Engineer: This site on an Hcp1 family type VI secretion system effector from Betaproteobacteria mixes nonpolar side chains with charged and amide groups. How does a binder cover the greasy parts while giving the polar ones partners?

The target sequence is: MSLSDMFLKIEGTKQGPIKGDSTVAGHLDEIEVIGWNWGMDVSAASFGGGSARTTMKEMVVRKRVDRSSTGLMSALRNNEPLKAVTLSVRKAGGTAAVDYLKIKMEKARLMSHRIASVGDELPEIHEELHIAFFKVCVEYQVQTAAGGSGGASTFETEITPG

The starting 71-residue minibinder is: QFTEEELEELIEVVEEFLVYVMPKAKKFAEMAKNGDPEAAKKAESYKRHAPRDRASLRELREELKRVRAAQ

Folding the sequences together gives this model.
């Protein structure tokens, strides 16, 4: 199995950092991520002259069981607000690996934690997290031919319920 | 060991999550009524968050009162 290029950093308001097993430089003690998906939708304009409404989906993250698993179970059981949840995706290149995509979620909470064995011959234990949040910053870093950073592009929004 | 400002921010976030979970529970309850069996599980899941949020709000508001009185 190659090393992960995707990481999740979680800062709980009660527990502090909820640490995973990463030993990767720049991502020490973060959670190694094996898959994720997220998105936003825009609804059609409604009667009454309102403009189209943007909704943010919950972030879905898949990970292997690691030392973060019990802290995540506790955060879910206790409805612990998460101060920050940062998904980082890096791309190896040139003389240094850099994070080319970061999604920072704030005003966040874990809504679901599922755990299951996966695979028949060499089973692994996988977990699926559903994370709700009301504030997000997405940052994309342009990769140069030499593997360094060529600039950043950002998107930020805060969409409160109600 | 939260400061007054931290407690105020936490209360706001928990209030926002309470507003978030109840419409979700209602939406999935309607889907379950219309024949989506997995929606019933989701409706119950979101619905169960609300009493925990209300309890958390009570505790946070009492702590804020104590912190303000100590100043």
């Amino acid at each position: 199995m190659s090393l992960s290029d995707m990481f999740l950093k979680i800062e709980g308001t009660k527990q502090g950092p909820i640490k995973g097993d990463s030993t990767v430089a720049g991502h020490l003690d973060e959670i190694e991520v094996i898959g994720w998906n997220w998105g936003m939708d825009v609804s059609a304009a409604s009667f009454g002259g309102g403009s189209a409404r943007t909704t943010m989906k919950e972030m879905v993250v898949r990970k292997r069981v690691d030392r973060s698993s019990t802290g995540l179970m506790s955060a879910l059981r206790n409805n612990e607000p998460l101060k920050a949840v940062t998904l980082s995706v890096r791309k190896a290149g040139g003389t240094a690996a850099v994070d080319y995509l970061k999604i920072k979620m704030e005003k966040a909470r874990l809504m679901s934690h599922r755990i299951a064995s996966v695979g028949d011959e060499l089973p692994e234990i996988h977990e699926e997290l559903h994370i709700a949040f009301f504030k997000v910053c997405v940052e994309y870093q342009v990769q140069t031919a030499a593997g360094g950073s060529g600039g950043a592009s950002t998107f930020e929004t805060e969409i409160t319920p109600g | 060991q939260f400061t007054e400002e931290e407690l105020e921010e936490l209360i706001e976030v928990v209030e926002e999550f309470l507003v978030y979970v109840m419409p979700k529970a209602k939406k999935f309850a309607e889907m379950a009524k219309n024949g989506d069996p997995e929606a019933a599980k989701k409706a119950e899941s979101y619905k169960r968050h609300a009493p925990r949020d209300r309890a958390s709000l009570r505790e946070l508001r009492e702590e804020l009162k104590r912190v303000r009185a100590a100043q």

Analyst: All structures and outcomes here are computed predictions, not measurements. From the binder's first helix, F17 and Y20 lie against target strand residues A132 and F134. From its second helix, Y46, H49 and D53 make polar contacts among target E58, N79 and R109. Each variant is compared with the template, meaning the best design so far.

Engineer: Does E12->D/F17->W undermine what the starting template does well?

Analyst: Yes, predicted binding falls sharply. In the first helix, E12 only grazes target K107, while F17 contacts target K107, A108, R109, A132 and F134. The variant has no reliable placement. The larger indole may fit poorly, but either substitution could be responsible.

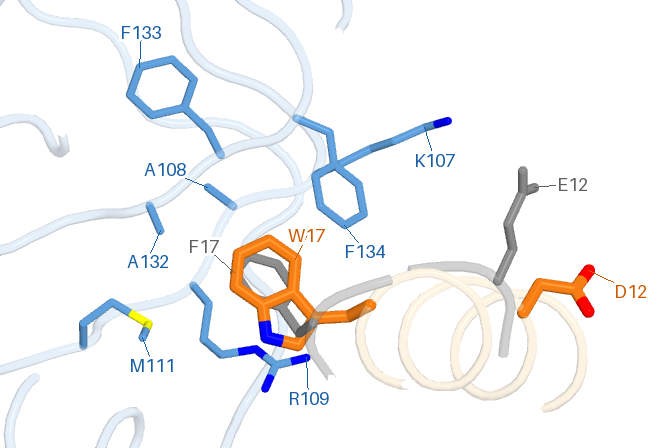
E12->D/F17->W near target K107, R109 and F134, with old side chains gray, new ones orange and target residues blue. Each close-up shows one of several predicted models, with close polar atoms joined by dashes; the text follows the consensus of the predictions, so the two can differ.

Engineer: Should V13->L/F17->Y go into affinity maturation?

Analyst: No, it is predicted to weaken binding greatly. V13 rests against target K107, one helical turn from F17. Both side chains grow, and tyrosine adds a hydroxyl that needs a partner. Crowding is plausible, but the binding mode is too uncertain to tell.

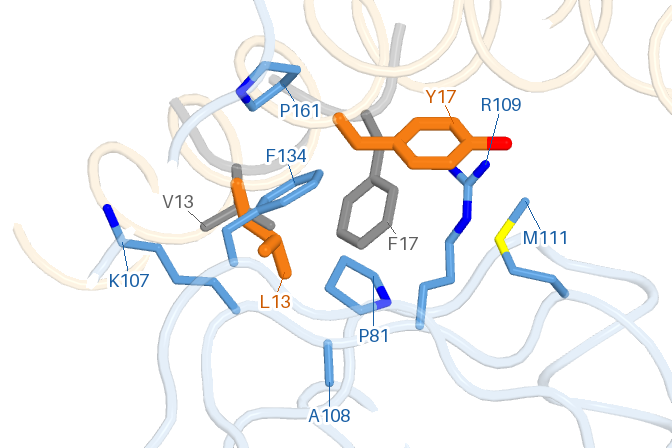
V13->L/F17->Y overlaid on the template's pose, near target K107, R109 and F134.

Engineer: Characterise the binding outcome of V19->I.

Analyst: Predicted binding improves, and this becomes the template. Both residues contact target loop residue P161 from the first helix, and the extra carbon may cover that ring better. Elsewhere, binder R52 gains a hydrogen bond to the backbone of target L76, and binder S56 gains one to target N79. Binder E16 loses its salt bridge to target K107, and binder H49 its hydrogen bonds to target N79, so the benefit may not be purely local.

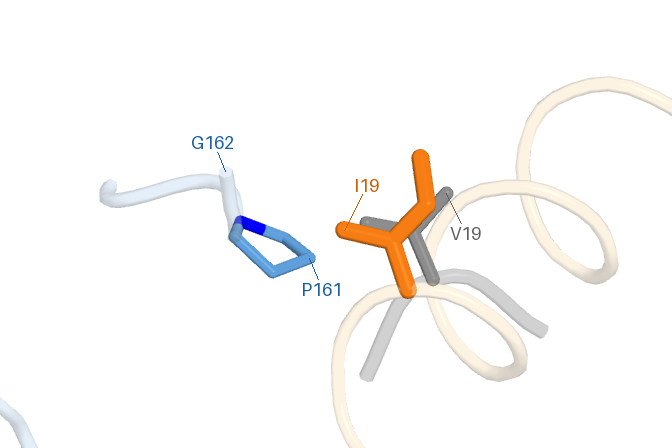
V19->I beside target P161 and G162.

Engineer: If the template acquires V14->H, which way does binding move?

Analyst: Downward, by prediction. First-helix V14 hardly reaches target P81, whereas histidine lies against it. Binder L10 loses its own contact with that proline, although binder E16 regains its salt bridge. The polar ring may displace useful nonpolar packing.

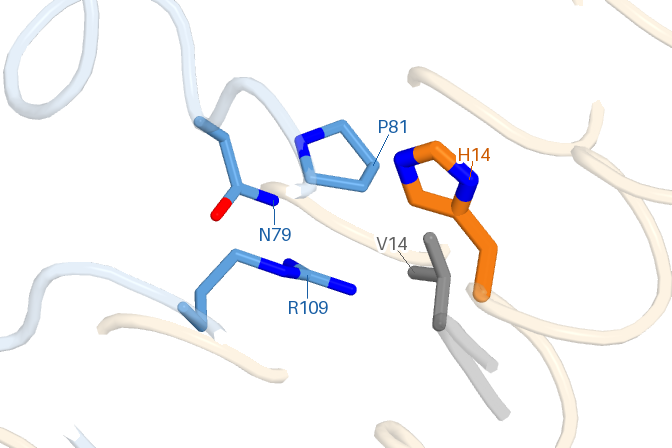
V14->H near target N79, P81 and R109.

Engineer: Tell me whether M22->K leaves binding better or worse.

Analyst: Far worse in the predictions, with no dependable docking arrangement. First-helix M22 has no persistent target contact, so contacts do not explain this. Methionine might support the binder's own fold in a way that charged lysine cannot.

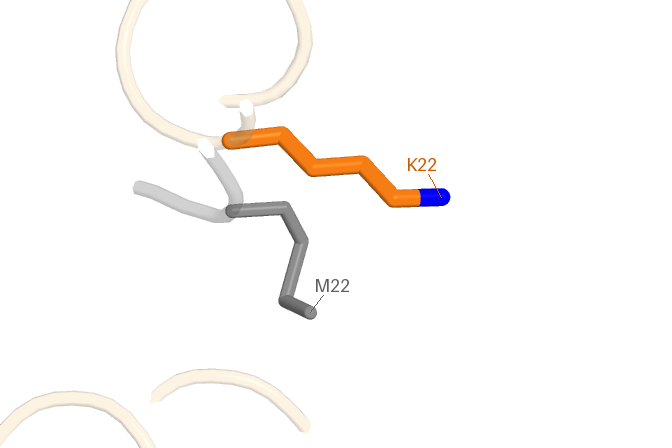
M22->K overlaid on the template's pose, with no target residue close enough to draw.

Engineer: Is binding worse or better with F17->M?

Analyst: It is predicted to be much worse. The phenyl ring spans the target's strands around R109 and F134, while the methionine variant finds no convincing placement. Methionine is also nonpolar, so hydrophobicity alone appears insufficient here.

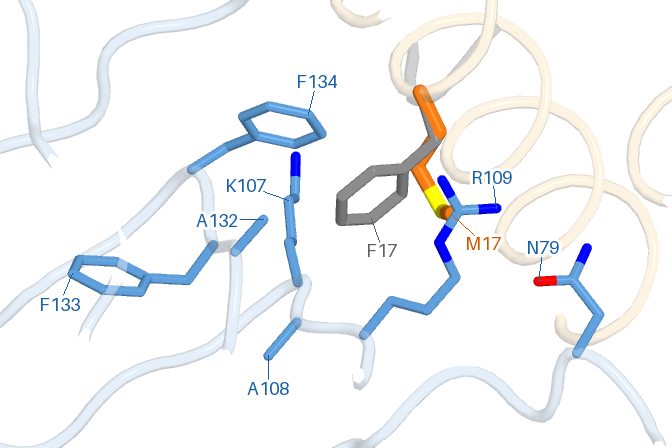
F17->M overlaid on the template's pose, near target R109, A132 and F134.

Engineer: Does Y20->E undermine what the template does well?

Analyst: Yes, severely, according to the predictions. Y20 hydrogen-bonds to target E58 and nestles against target A132, F134 and P161. With glutamate, the binder sits differently and this position meets target P123. Losing the ring and bringing a negative charge toward target E58 probably both disfavor the original arrangement.

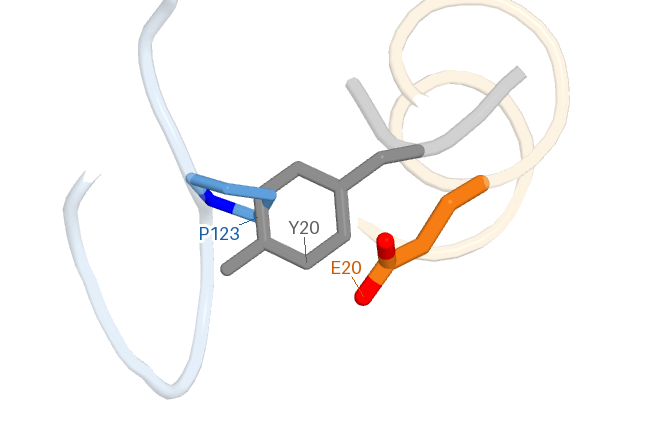
Y20->E near target P123, with the template binder overlaid on the variant's pose.

Engineer: Does F2->L/H49->E belong in affinity maturation?

Analyst: No, expected binding drops steeply. Binder loop residue F2 touches target K14, while leucine holds no lasting contact. H49 lies against target M111 and hydrogen-bonds to its backbone. Glutamate instead bonds to target N79 and forms a salt bridge with target R109, while binder S56 loses its bond to that asparagine. The new pairings apparently fail to cover the losses, though the two substitutions cannot be separated.

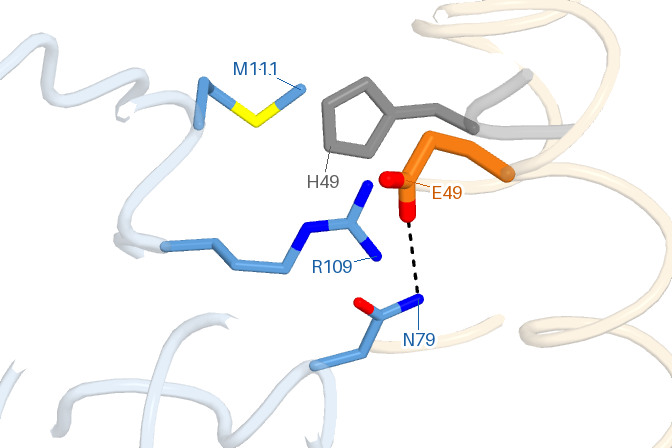
H49->E near target N79, R109 and M111.

Engineer: How would you characterise E16->D/P23->N?

Analyst: Predicted binding improves, and both substitutions join V19->I in the template. The shorter aspartate keeps glutamate's contacts with target F134, T160 and P161. P23 has no stable target contact, and asparagine just brushes target P161. Replacing proline may relax the first helix, but the contacts offer little explanation and neither substitution earns the credit alone.

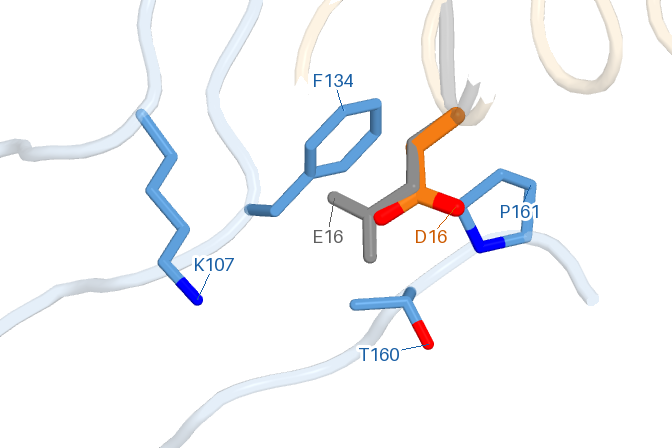
E16->D near target F134, T160 and P161.

Engineer: Suppose the template takes F17->K/I19->L. Where does binding go?

Analyst: Far downward in the predictions, without a trustworthy bound arrangement. Lysine would put a positive charge where F17 meets target K107 and R109, which could repel it. Leucine also changes the branching beside target P161, so the cause remains open.

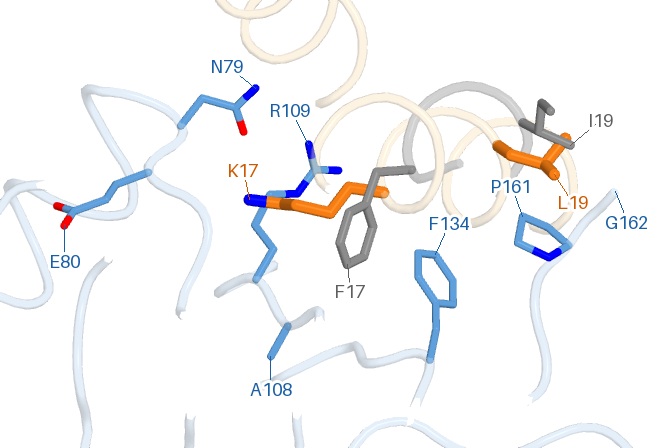
F17->K/I19->L overlaid on the template's pose, near target R109, F134 and P161.

Engineer: Does D53->M leave binding better or worse than the template's?

Analyst: Worse, as modelled. D53 hydrogen-bonds to target N79 and forms a salt bridge with target R109. Methionine merely leans on that arginine, suggesting that nonpolar contact is a poor replacement for this polar pairing.

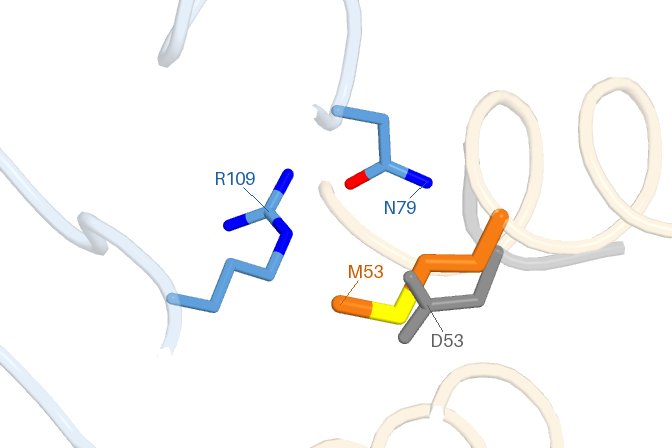
D53->M beside target N79 and R109.

Engineer: Is binding worse or better with F17->L?

Analyst: Neither, as predicted binding is about level, and the template keeps F17. Leucine retains target R109 and F134 but gives up the ring's other contacts. Those two may be the ones that matter most, and branched leucine may hold them better than flexible methionine.

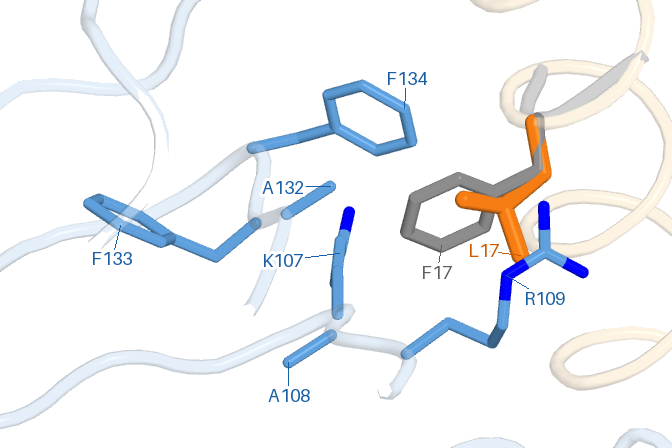
F17->L near target K107, R109 and F134.

Engineer: Does Y20->H undercut the template's strengths?

Analyst: Yes, computed binding is far poorer. Histidine still meets target F134 and P161, but loses target A132 and the hydrogen bond to target E58. Binder F2 and H49 also lose contacts, though H49 gains bonds to target N79. A ring alone seems inadequate without tyrosine's reach and hydroxyl.

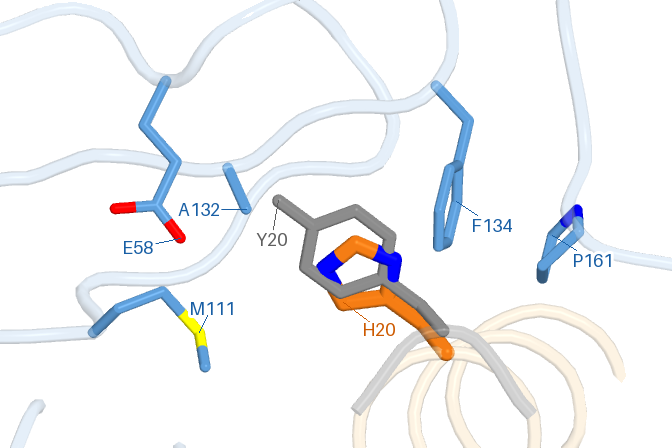
Y20->H near target E58, A132, F134 and P161.

Engineer: Should affinity maturation include H49->D?

Analyst: No, it is expected to weaken binding. Aspartate trades histidine's packing and backbone hydrogen bond at target M111 for a salt bridge with target R109. As in the glutamate variant, binder S56 loses its bond to target N79. The original contacts seem worth more than another charge pair.

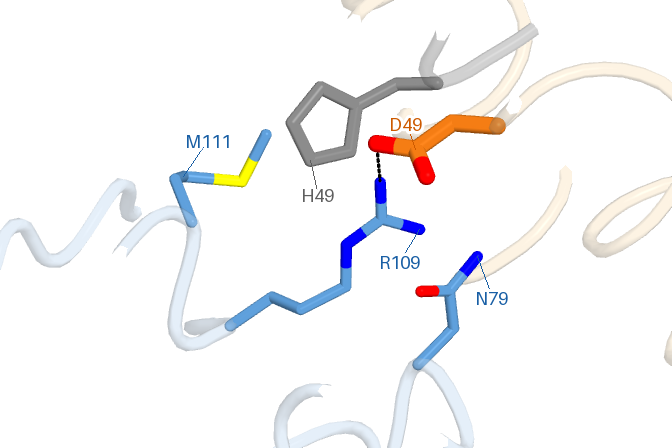
H49->D near target N79, R109 and M111.

Engineer: Characterise the outcome of F2->D/D53->S.

Analyst: Predicted binding is impaired. Aspartate at binder position 2 gives up the ring's packing against target T13 and K14. Serine hydrogen-bonds to target R109, but lacks the salt bridge and the bond to target N79. Either loss could contribute.

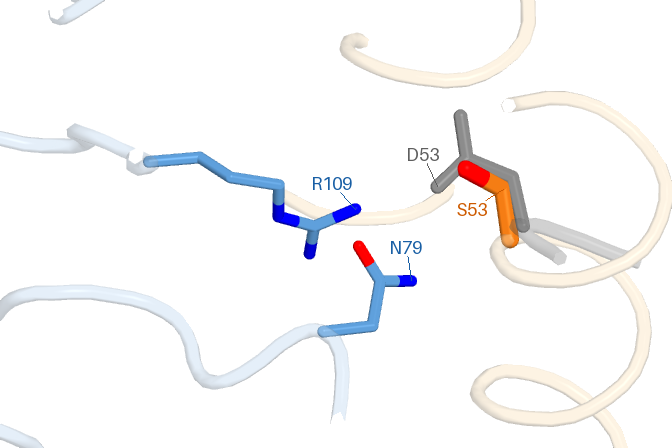
D53->S beside target N79 and R109.

Engineer: If the template acquires F17->A, which way does binding move?

Analyst: Downward, the predictions suggest. Alanine's methyl only skims target R109 and F134, probably leaving the ring's patch poorly covered, and binder F2 loses target T13 and K14. The contacts do not explain why methionine's penalty is larger.

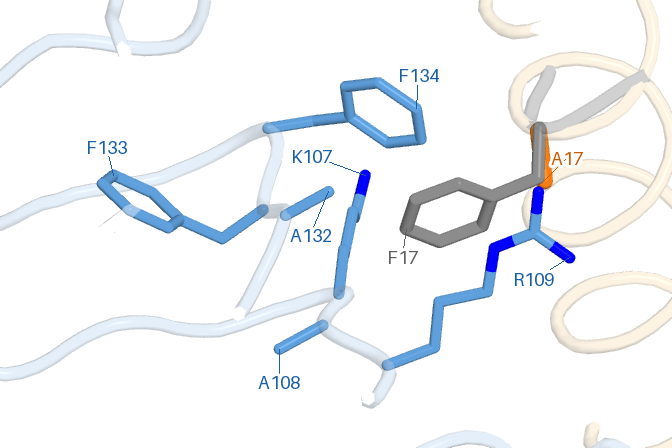
F17->A near target R109, A132 and F134.

Engineer: Tell me whether I19->V/R66->E leaves binding better or worse.

Analyst: Neither, since modelled binding is about equal, and the template stays. Valine still contacts target P161, and second-helix position 66 makes no sustained target contact with either charge. Isoleucine's earlier advantage may depend on its neighbors or be offset by R66->E; the contacts cannot say.

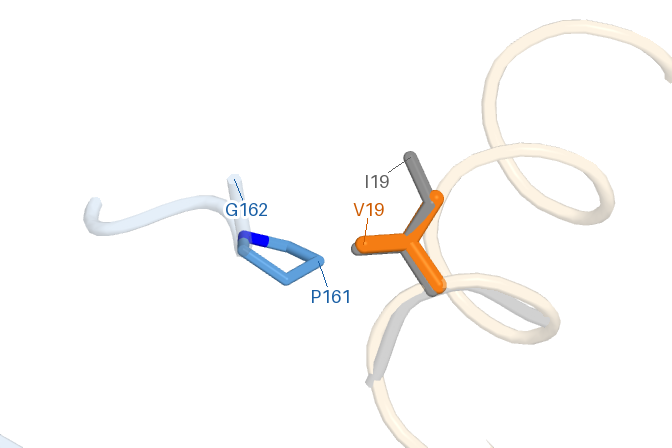
I19->V beside target P161 and G162.

Engineer: Which design is best overall?

Analyst: The one carrying E16->D/V19->I/P23->N. Its predicted binding is far better than the starting design's, and its interface is modelled with confidence.

Its sequence is: QFTEEELEELIEVVEDFLIYVMNKAKKFAEMAKNGDPEAAKKAESYKRHAPRDRASLRELREELKRVRAAQ

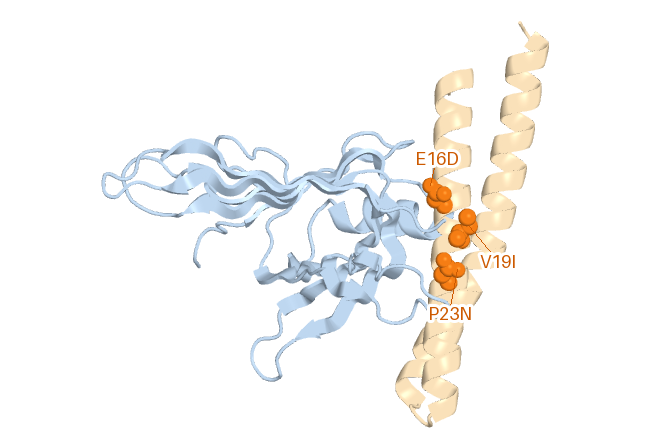
The whole final complex, with the target pale blue, the binder pale orange and the side chains of E16->D/V19->I/P23->N as orange spheres.

Engineer: What does this target want from a binder?

Analyst: On the binder's first helix, the predictions favor phenylalanine or leucine at 17 against target R109 and F134, and tyrosine at 20 to combine packing with a hydrogen bond to target E58. They favor a branched nonpolar residue at 19 against target P161, and support binder D16 and N23 as a pair.

On the second helix, they favor histidine at 49 against target M111 and aspartate at 53 between target N79 and R109. Binder Y46, R52 and S56 add hydrogen bonds, and binder F2, L10 and V13 add packing, though no variant isolates their value.

The predictions argue against methionine or alanine at binder position 17, glutamate or histidine at 20, histidine at 14, lysine at 22, aspartate at 49 and methionine at 53. Tryptophan, tyrosine and lysine at 17 are also suspect, though each appears only alongside another substitution.